The starting design is a nanobody aimed at a RelE/ParE family toxin from a type II toxin-antitoxin system of Caulobacterales.

Target sequence: MKVRISAPAAAELAAAVAYLWAENPTAARAVGAAIERAIESLTDFPHRGRSGQFPGTRELPVRNAPYVVIYAVRDEDVLVLRIRHTSRDPSP

Starting nanobody: QVQLVESGGGLVQAGGSLRLSCAASGFTSLILLMAWYRQAPGKEREWVAAISGYSDYTKYADSVKGRFTISRDNAKNTVYLQMNSLKPEDTAVYYCYVYSGRDYWGQGTQVTVSA

Co-folded model of the target and the binder:
């Protein structure tokens, strides 16, 4: 199953990496890789995330990073909607 | 093939300005971060500034805050470094850097700031 990344989610992934880069590039790469691996897993396991806050959405906590991938399973693909930091205030 | 092409380096007097450019091409994965690093003679390569690949989020090393501005043109996949109020200690080879699942480095452009 194809996985597509929305513009907001791409921006959030890029921001997570950029936020850490100044302090610890090794940590920034590890977080970026962890999020990308979580997104890639949805190719084979689109329903592994829990039911999301809004109808039709699912949430996949990222292993070894404080992020959650918010996504929707559609007929032909998976759309990643948001990538949110777990210690920040929730978005609607 | 991935290419990073830097330009804009040169010789300038202290207090002057230069604008560096780096055109990125050939990327098939998300460009997550674009950055500038520099290396002065006898010193280790150091980070200067970074910008997110998809937003206006920027960060700067303390030594350049308020003097340098990083920016990006998404239509051209080009990152810029506007360097103002240049000092002799800014003299270095400046390297364009991209993170896109892997590290990509430019060949560097020389910036020389004379007293």
């Amino acid at each position: 199953m194809k996985v597509r990344i929305s513009a907001p989610a791409a921006a959030e992934l890029a921001a997570a990496v950029a936020y850490l880069w100044a302090e610890n590039p090794t940590a920034a790469r590890a977080v970026g890789a962890a999020i990308e691996r979580a997104i890639e897993s949805l190719t084979d396991f689109p329903h592994r995330g829990r039911s999301g806050q809004f109808p039709g959405t699912r949430e996949l906590p990222v292993r070894n990073a404080p992020y959650v991938v918010i996504y929707a399973v559609r007929d032909e693909d998976v759309l990643v909607l948001r990538i949110r930091h777990t210690s920040r205030d929730p978005s609607p | 093939q991935v290419q990073l092409v830097e330009s804009g380096g040169g010789l300038v007097q202290a207090g002057g300005s230069l604008r560096l450019s780096c055109a990125a091409s050939g990327f098939t994965s998300l460009i997550l971060l674009m950055a500038w690093y520099r290396q002065a003679p006898g010193k280790e390569r150091e980070w200067v500034a970074a910008i997110s690949g998809y937003s206006d989020y920027t960060k700067y090393a303390d030594s350049v805050k308020g003097r340098f501005t990083i920016s990006r043109d998404n239509a051209k996949n080009t990152v810029y470094l506007q360097m103002n109020s240049l000092k002799p200690e800014d003299t270095a080879v400046y390297y364009c850097y991209v993170y896109s699942g892997r590290d990509y480095w430019g060949q560097g452009t020389q910036v020389t700031v004379s007293a």

All structures and binding effects described here are computed, and none is measured. Residues are numbered sequentially along each chain, not by an antibody scheme.

The nanobody sits on a helical, alanine-rich surface. In its CDR1 loop, Leu32 and Leu33 cover target Leu13, Ala14, Val17, Ala18 and Trp21. In CDR2, Ser52, Tyr54, Tyr57 and Lys59 line the target helix from Ala10 to Ala22. Framework Trp47 meets target Ala22, and framework Tyr37 hydrogen-bonds to target Trp21. In CDR3, Tyr97 and Tyr99 also touch that tryptophan, while Asp103 forms a salt bridge with target Arg29.

Every edit is to the nanobody, and each design is built on and compared with the template, the best design so far.

With serine in place of Leu30, tyrosine in place of Lys59 and tryptophan in place of Tyr99, does the nanobody hold the target any differently?

Result: Yes, its predicted hold is far weaker. In the template, Leu30 grazes target Ile5 and Leu13, Lys59 meets target Tyr19 and Ala22, and Tyr99 lies against target Trp21 and Arg29. The variant has no reliable pose, so no single edit can be blamed.

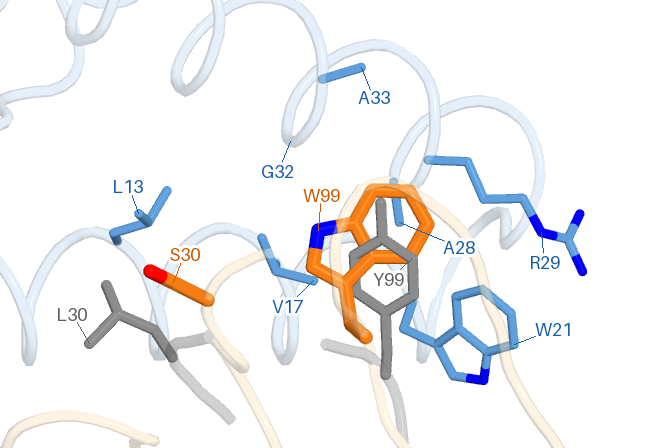
Tryptophan in place of Tyr99 and serine in place of Leu30 near target Leu13, Trp21 and Arg29, with old side chains gray, new ones orange and target residues blue. Throughout, dashed lines are the polar contacts of just the one model drawn; some don't hold up in repeat predictions, and the text doesn't count them.

Any binding penalty from phenylalanine in place of Tyr54?

Result: None is predicted, and no bonus either. Both rings cover target Ala10, Ala11 and Ala14, suggesting that this nonpolar patch has little use for the hydroxyl. Nanobody Ser52 loses touch with target Ala14, and the template stays.

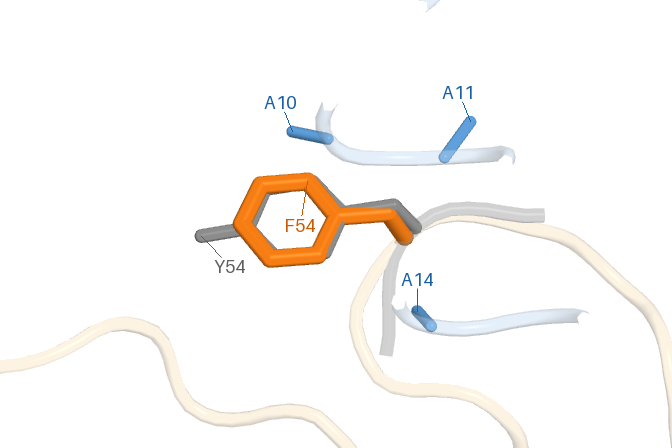
Phenylalanine in place of Tyr54, beside target Ala10, Ala11 and Ala14.

Would phenylalanine in place of Leu32 be a step backward?

Result: Yes, predicted binding worsens. The ring keeps target Leu13 and Val17 but trades Ala14 for Glu36. Nanobody Leu30 gains target Leu13, while Leu33 loses target Val17. The larger side chain may fit less neatly against the helix.

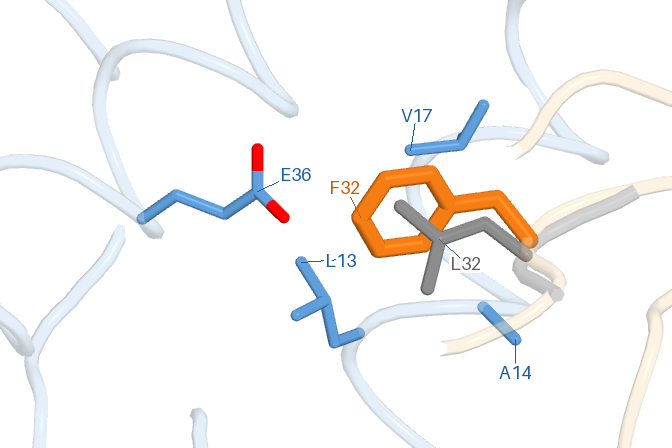
Phenylalanine in place of Leu32, with target Leu13, Ala14, Val17 and Glu36.

Do histidine in place of Tyr99 and isoleucine in place of Gly101 change the nanobody's hold?

Result: Yes, it is predicted to loosen greatly. Gly101 only brushes target Glu36, whereas Tyr99 covers target Trp21 and Arg29. A smaller, more polar ring might serve that surface poorly, but the paired edits and an uncertain pose leave the cause open.

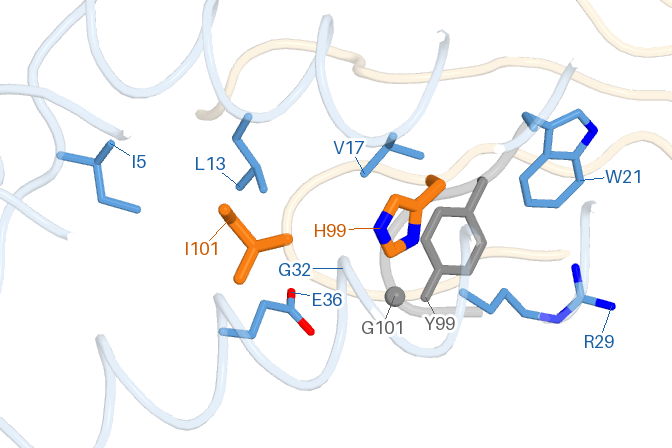
Histidine in place of Tyr99 and isoleucine in place of Gly101, near target Trp21, Arg29 and Glu36.

Is there a binding penalty for methionine in place of Tyr97?

Result: No, the prediction is a bonus, and this design becomes the template. Both side chains touch target Trp21, so the contacts alone do not explain the gain. Flexible, nonpolar methionine may settle against the indole ring more comfortably than rigid tyrosine.

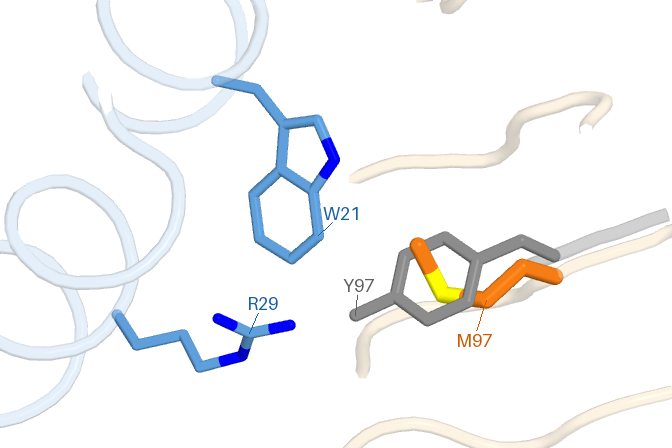
Methionine in place of Tyr97, with target Trp21 and Arg29.

Would glutamate in place of Ser52 and leucine in place of Gly53 set the nanobody back?

Result: Yes, computed binding is far worse. Glu52 extends serine's contact with target Ala14 to Ala15 and Ala18, but these alanines offer its charge no partner. Leu53 makes no lasting contact where glycine grazed target Ala14, and nanobody Leu33 loses target Val17. Either edit could be responsible.

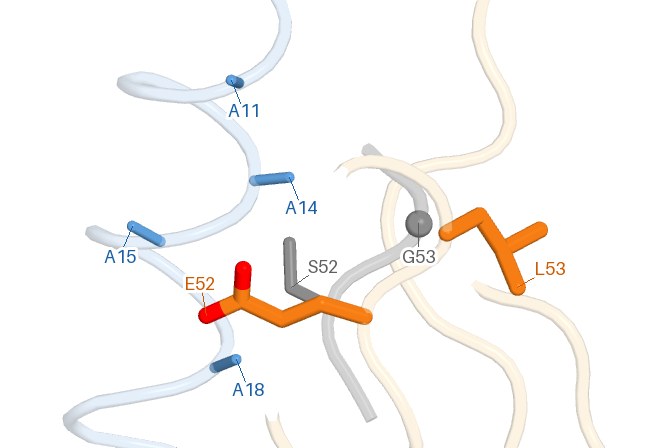
Glutamate in place of Ser52 and leucine in place of Gly53, beside target Ala14, Ala15 and Ala18.

If we put asparagine in place of both Leu32 and Asp103, does the nanobody hold on any differently?

Result: Yes, it loses much of its predicted hold. No dependable pose emerges. One edit puts a polar group where leucine covers target Leu13 and Ala14, and the other removes the charge that pairs with target Arg29. Both are plausible costs.

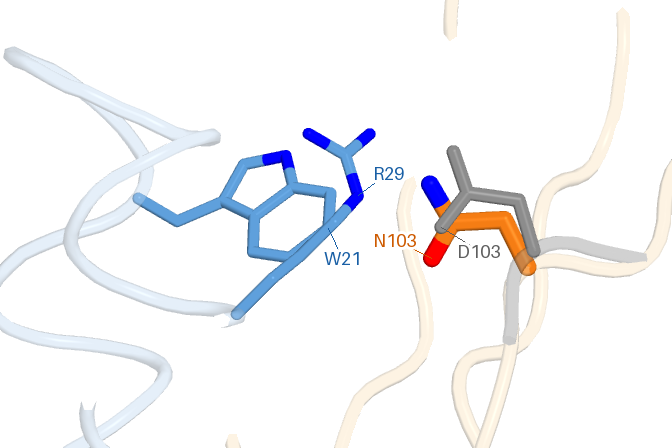
Asparagine in place of Asp103, laid onto the template's pose near target Trp21 and Arg29.

Any penalty from phenylalanine in place of both Leu32 and Tyr57?

Result: Yes, a large one is predicted. Phe57 keeps tyrosine's contacts with target Ala18 and Tyr19. Phe32 again leaves target Ala14 and reaches Glu36, and nanobody Leu33 again loses target Val17. This echoes the earlier Phe32 design, though Phe57 may add a cost.

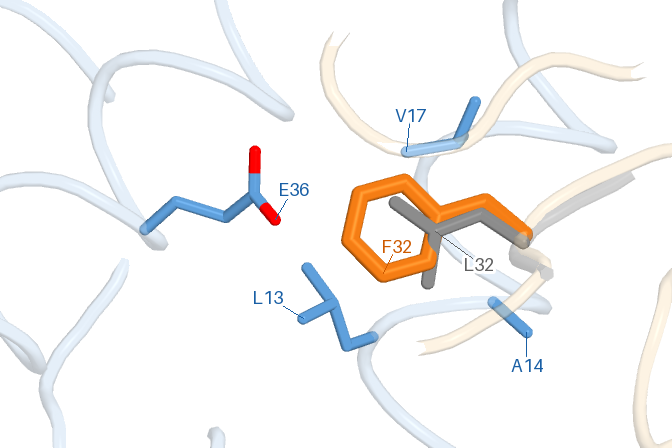
Phenylalanine in place of Leu32, shown with target Leu13, Ala14, Val17 and Glu36.

Would isoleucine in place of Leu33, phenylalanine in place of Ser52 and glycine in place of Asp103 be a step backward?

Result: Yes, a long one in the prediction, with no trustworthy pose. Together the edits reshape the side chain on target Val17, Ala18 and Trp21, add bulk beside target Ala14 and remove the salt bridge to target Arg29. Their effects cannot be separated.

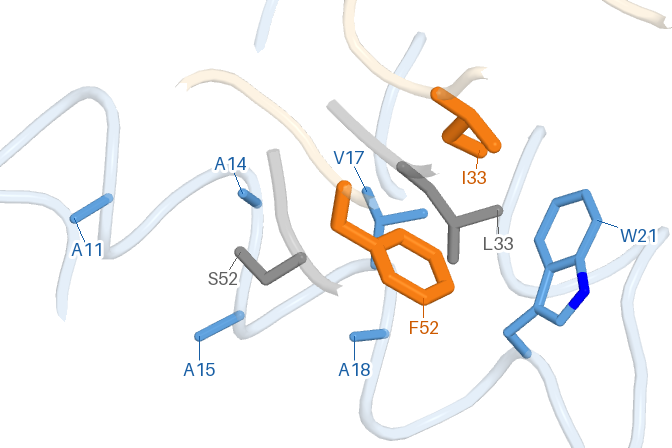
Phenylalanine in place of Ser52 and isoleucine in place of Leu33, near target Ala14, Val17, Ala18 and Trp21.

Does the hold change with glutamate in place of Ser52, tyrosine in place of Gly53 and arginine in place of Tyr99?

Result: Yes, the modelled hold is far weaker and the pose unresolved. Two small residues beside target Ala14 become large, and the ring on target Val17, Trp21 and Arg29 gives way to a positive charge. Crowding or repulsion from Arg29 could each contribute.

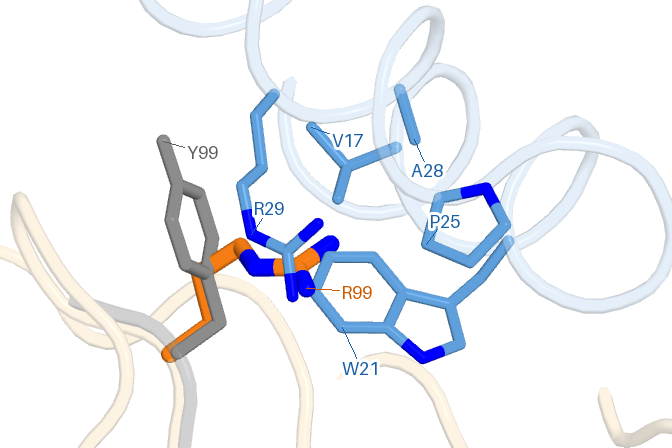
Arginine in place of Tyr99, laid onto the template's pose near target Val17, Trp21 and Arg29.

Do tyrosine in place of Leu33 and threonine in place of Tyr99 carry a binding penalty?

Result: Yes, a heavy predicted penalty. Both original residues touch target Val17 and Trp21. Enlarging one while shrinking the other may spoil their shared fit, but the variant's placement is too uncertain to tell.

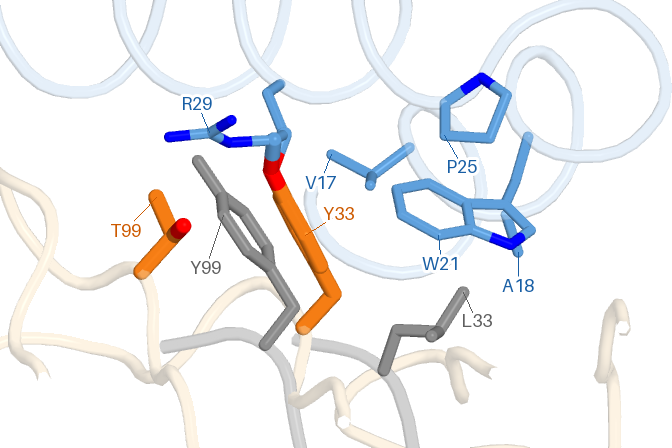
Tyrosine in place of Leu33 and threonine in place of Tyr99, near target Val17, Trp21 and Arg29.

Would tyrosine in place of Leu32 and asparagine in place of Ser52 be a setback?

Result: Yes, predicted binding worsens sharply. Asn52 keeps target Ala14, nanobody Leu30 gains target Ala10, and Tyr32 even hydrogen-bonds to target Glu36. Yet like phenylalanine, Tyr32 touches target Leu13 and Val17 while giving up Ala14. The ring is the likelier culprit, and a new hydrogen bond does not guarantee a gain.

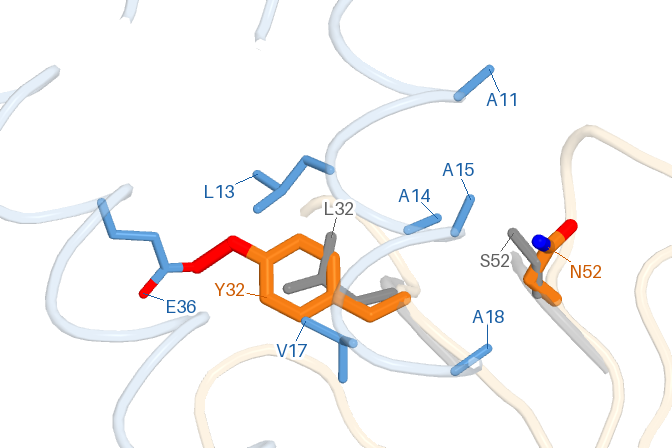
Tyrosine in place of Leu32 and asparagine in place of Ser52, with target Leu13, Ala14, Val17 and Glu36.

With asparagine in place of Ser52 and serine in place of both Tyr57 and Lys59, does the nanobody hold on any differently?

Result: Yes, it is predicted to hold on better, and all three edits enter the template. Asn52 touches target Ala18 as well as Ala14. Ser57 gives up tyrosine's contacts with target Ala18 and Tyr19, while Ser59 loses lysine's hydrogen bond to the backbone of target Tyr19 and only skims Ala22. Nanobody Leu30 gains target Ile5 and Ala10, and Leu33 loses target Val17. Trimming CDR2 may let the nanobody settle differently, but no edit earns the credit alone.

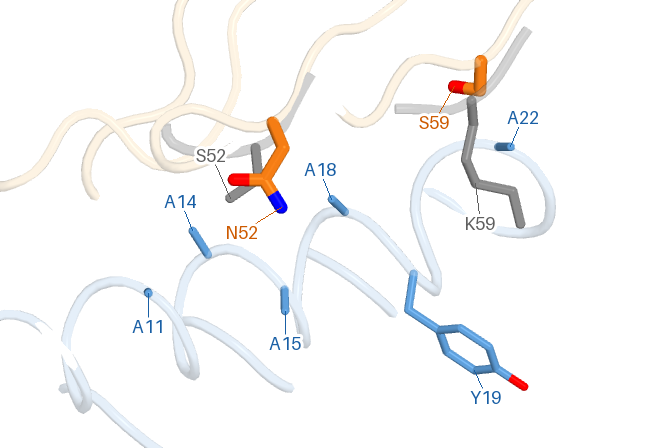
Asparagine in place of Ser52 and serine in place of Lys59, with target Ala14, Ala18, Tyr19 and Ala22.

Any binding penalty from tryptophan in place of Leu33?

Result: Yes, a severe one is computed, and no reliable pose remains. Leucine fits against target Ala18 and Trp21, where a double ring is probably too bulky.

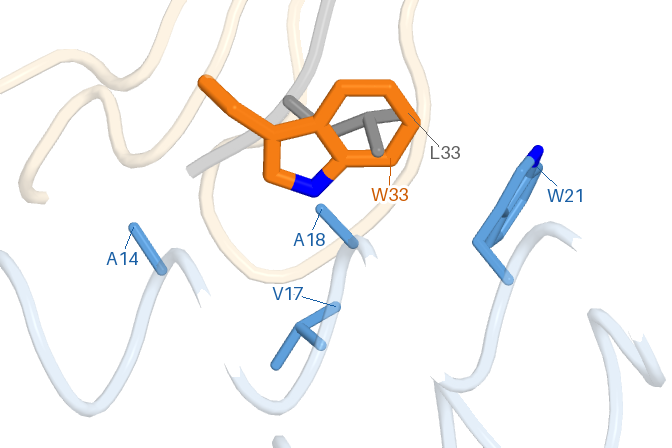
Tryptophan in place of Leu33, near target Val17, Ala18 and Trp21.

Would methionine in place of Tyr54 and phenylalanine in place of Gly101 be a step backward?

Result: No, a predicted step forward, and both edits join the template. Met54 covers the same target Ala10, Ala11 and Ala14 as tyrosine. Where glycine only brushed target Glu36, Phe101 rests against it and Leu13, and nanobody Arg102 gains a salt bridge to that glutamate. The new CDR3 contacts are a plausible explanation, though neither edit is tested alone.

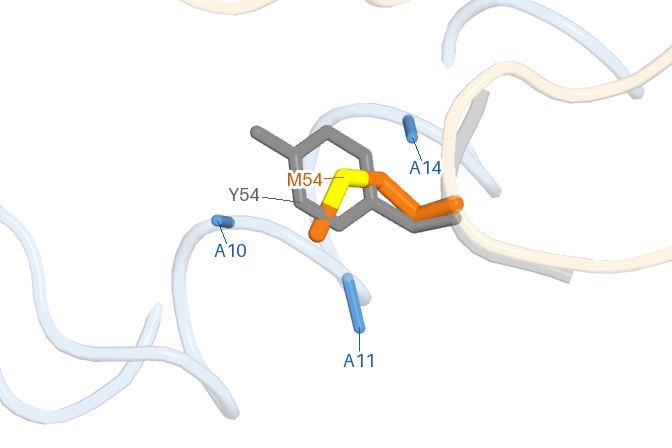
Methionine in place of Tyr54, beside target Ala10, Ala11 and Ala14.

If we put asparagine in place of Asp103 by itself, does the hold change?

Result: Yes, the predicted hold is far weaker. The salt bridge to target Arg29 disappears, and asparagine only grazes that residue and target Trp21. Since the two side chains are nearly the same size, the negative charge appears to be what matters.

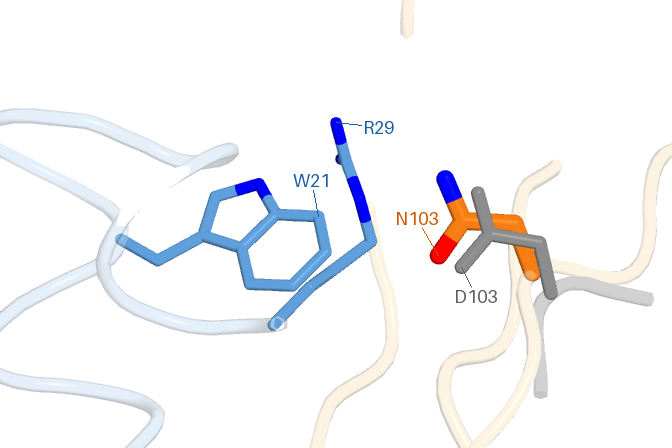
Asparagine in place of Asp103, with target Trp21 and Arg29.

Is there a penalty for valine in place of Asn52?

Result: Yes, a large predicted one. Both residues touch target Ala14 and Ala18, so the contacts do not explain it. Valine branches close to the backbone and may suit the CDR2 loop poorly, despite its nonpolar neighbors.

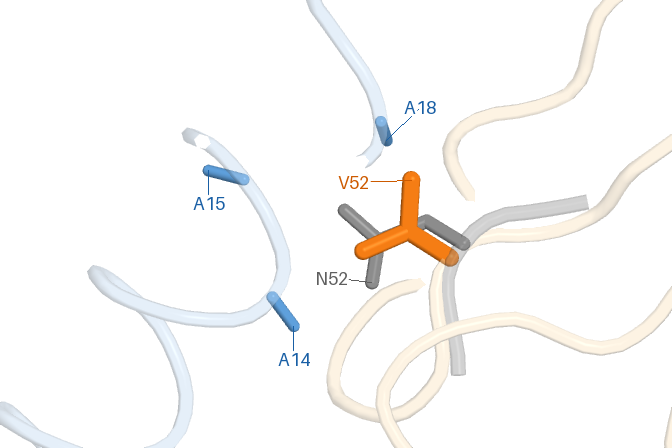
Valine in place of Asn52, beside target Ala14, Ala15 and Ala18.

Would asparagine in place of Leu33 set the nanobody back?

Result: Yes, predicted binding worsens greatly, and the pose becomes uncertain. Asparagine is near leucine in size but presents a polar amide to target Ala18 and Trp21. Taken with the tryptophan design, this suggests the position needs both moderate size and nonpolar character.

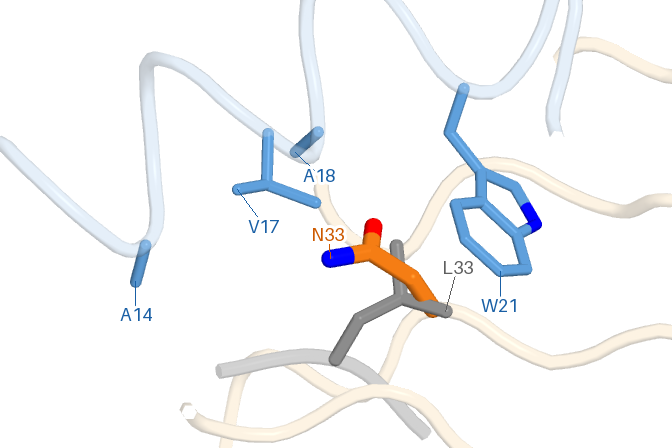
Asparagine in place of Leu33, near target Val17, Ala18 and Trp21.

With isoleucine in place of both Leu32 and Phe101, and glycine in place of Ala50, does the nanobody hold on any differently?

Result: Yes, its predicted hold is far weaker, with no credible pose. In the template, Leu32 and Phe101 share target Leu13, while Ala50 skims target Trp21. Reshaping both contacts with Leu13 may be costly, but the glycine could also contribute.

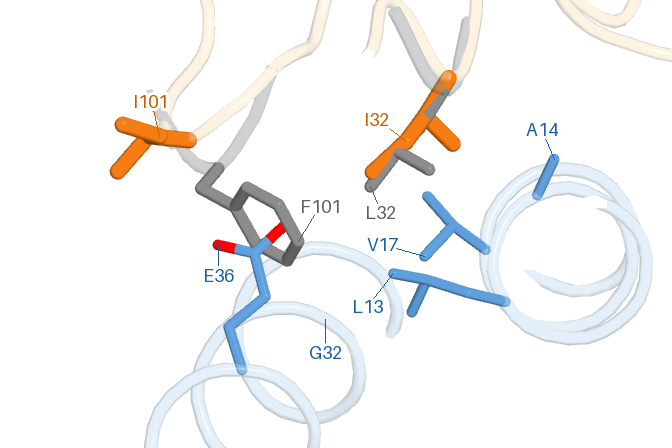
Isoleucine in place of Leu32 and Phe101, near target Leu13, Ala14 and Glu36.

The best design overall is therefore the template carrying Asn52, Met54, Ser57, Ser59, Met97 and Phe101. It is predicted to bind far better than the start, with a confidently modelled interface.

Final nanobody: QVQLVESGGGLVQAGGSLRLSCAASGFTSLILLMAWYRQAPGKEREWVAAINGMSDSTSYADSVKGRFTISRDNAKNTVYLQMNSLKPEDTAVYYCMVYSFRDYWGQGTQVTVSA

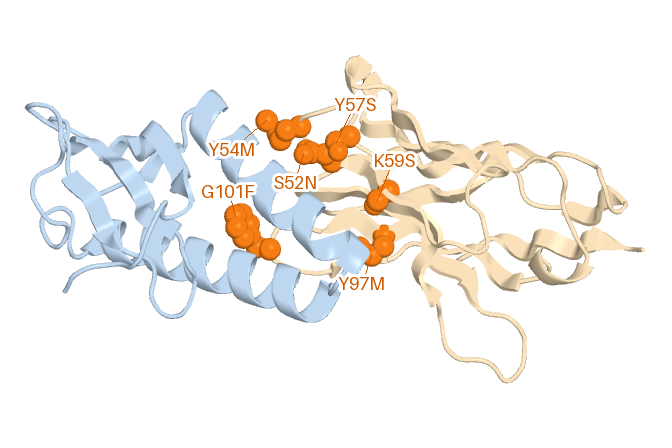
The whole final complex, with the target pale blue, the nanobody pale orange and side chains that differ from the start as orange spheres.

Against this target, the predictions favor a close-fitting nonpolar center with salt bridges alongside. Nanobody positions 32 and 33 do best as leucine, covering target Leu13, Ala14, Ala18 and Trp21. Around that tryptophan, the favored design has methionine at 97 and retains Tyr37, Trp47 and Tyr99, although Tyr99 is only ever replaced alongside other edits. Nanobody Asp103 supplies the negative charge for target Arg29, and Arg102 pairs with target Glu36, next to Phe101 on target Leu13.

Along the target's alanines, the predictions favor nonpolar cover from nanobody Leu30 and position 54, where methionine or an aromatic ring fits, and asparagine at 52 together with small serines at 57 and 59. They disfavor rings at 32, bulky or polar residues at 33, valine at 52 and loss of the charge at 103.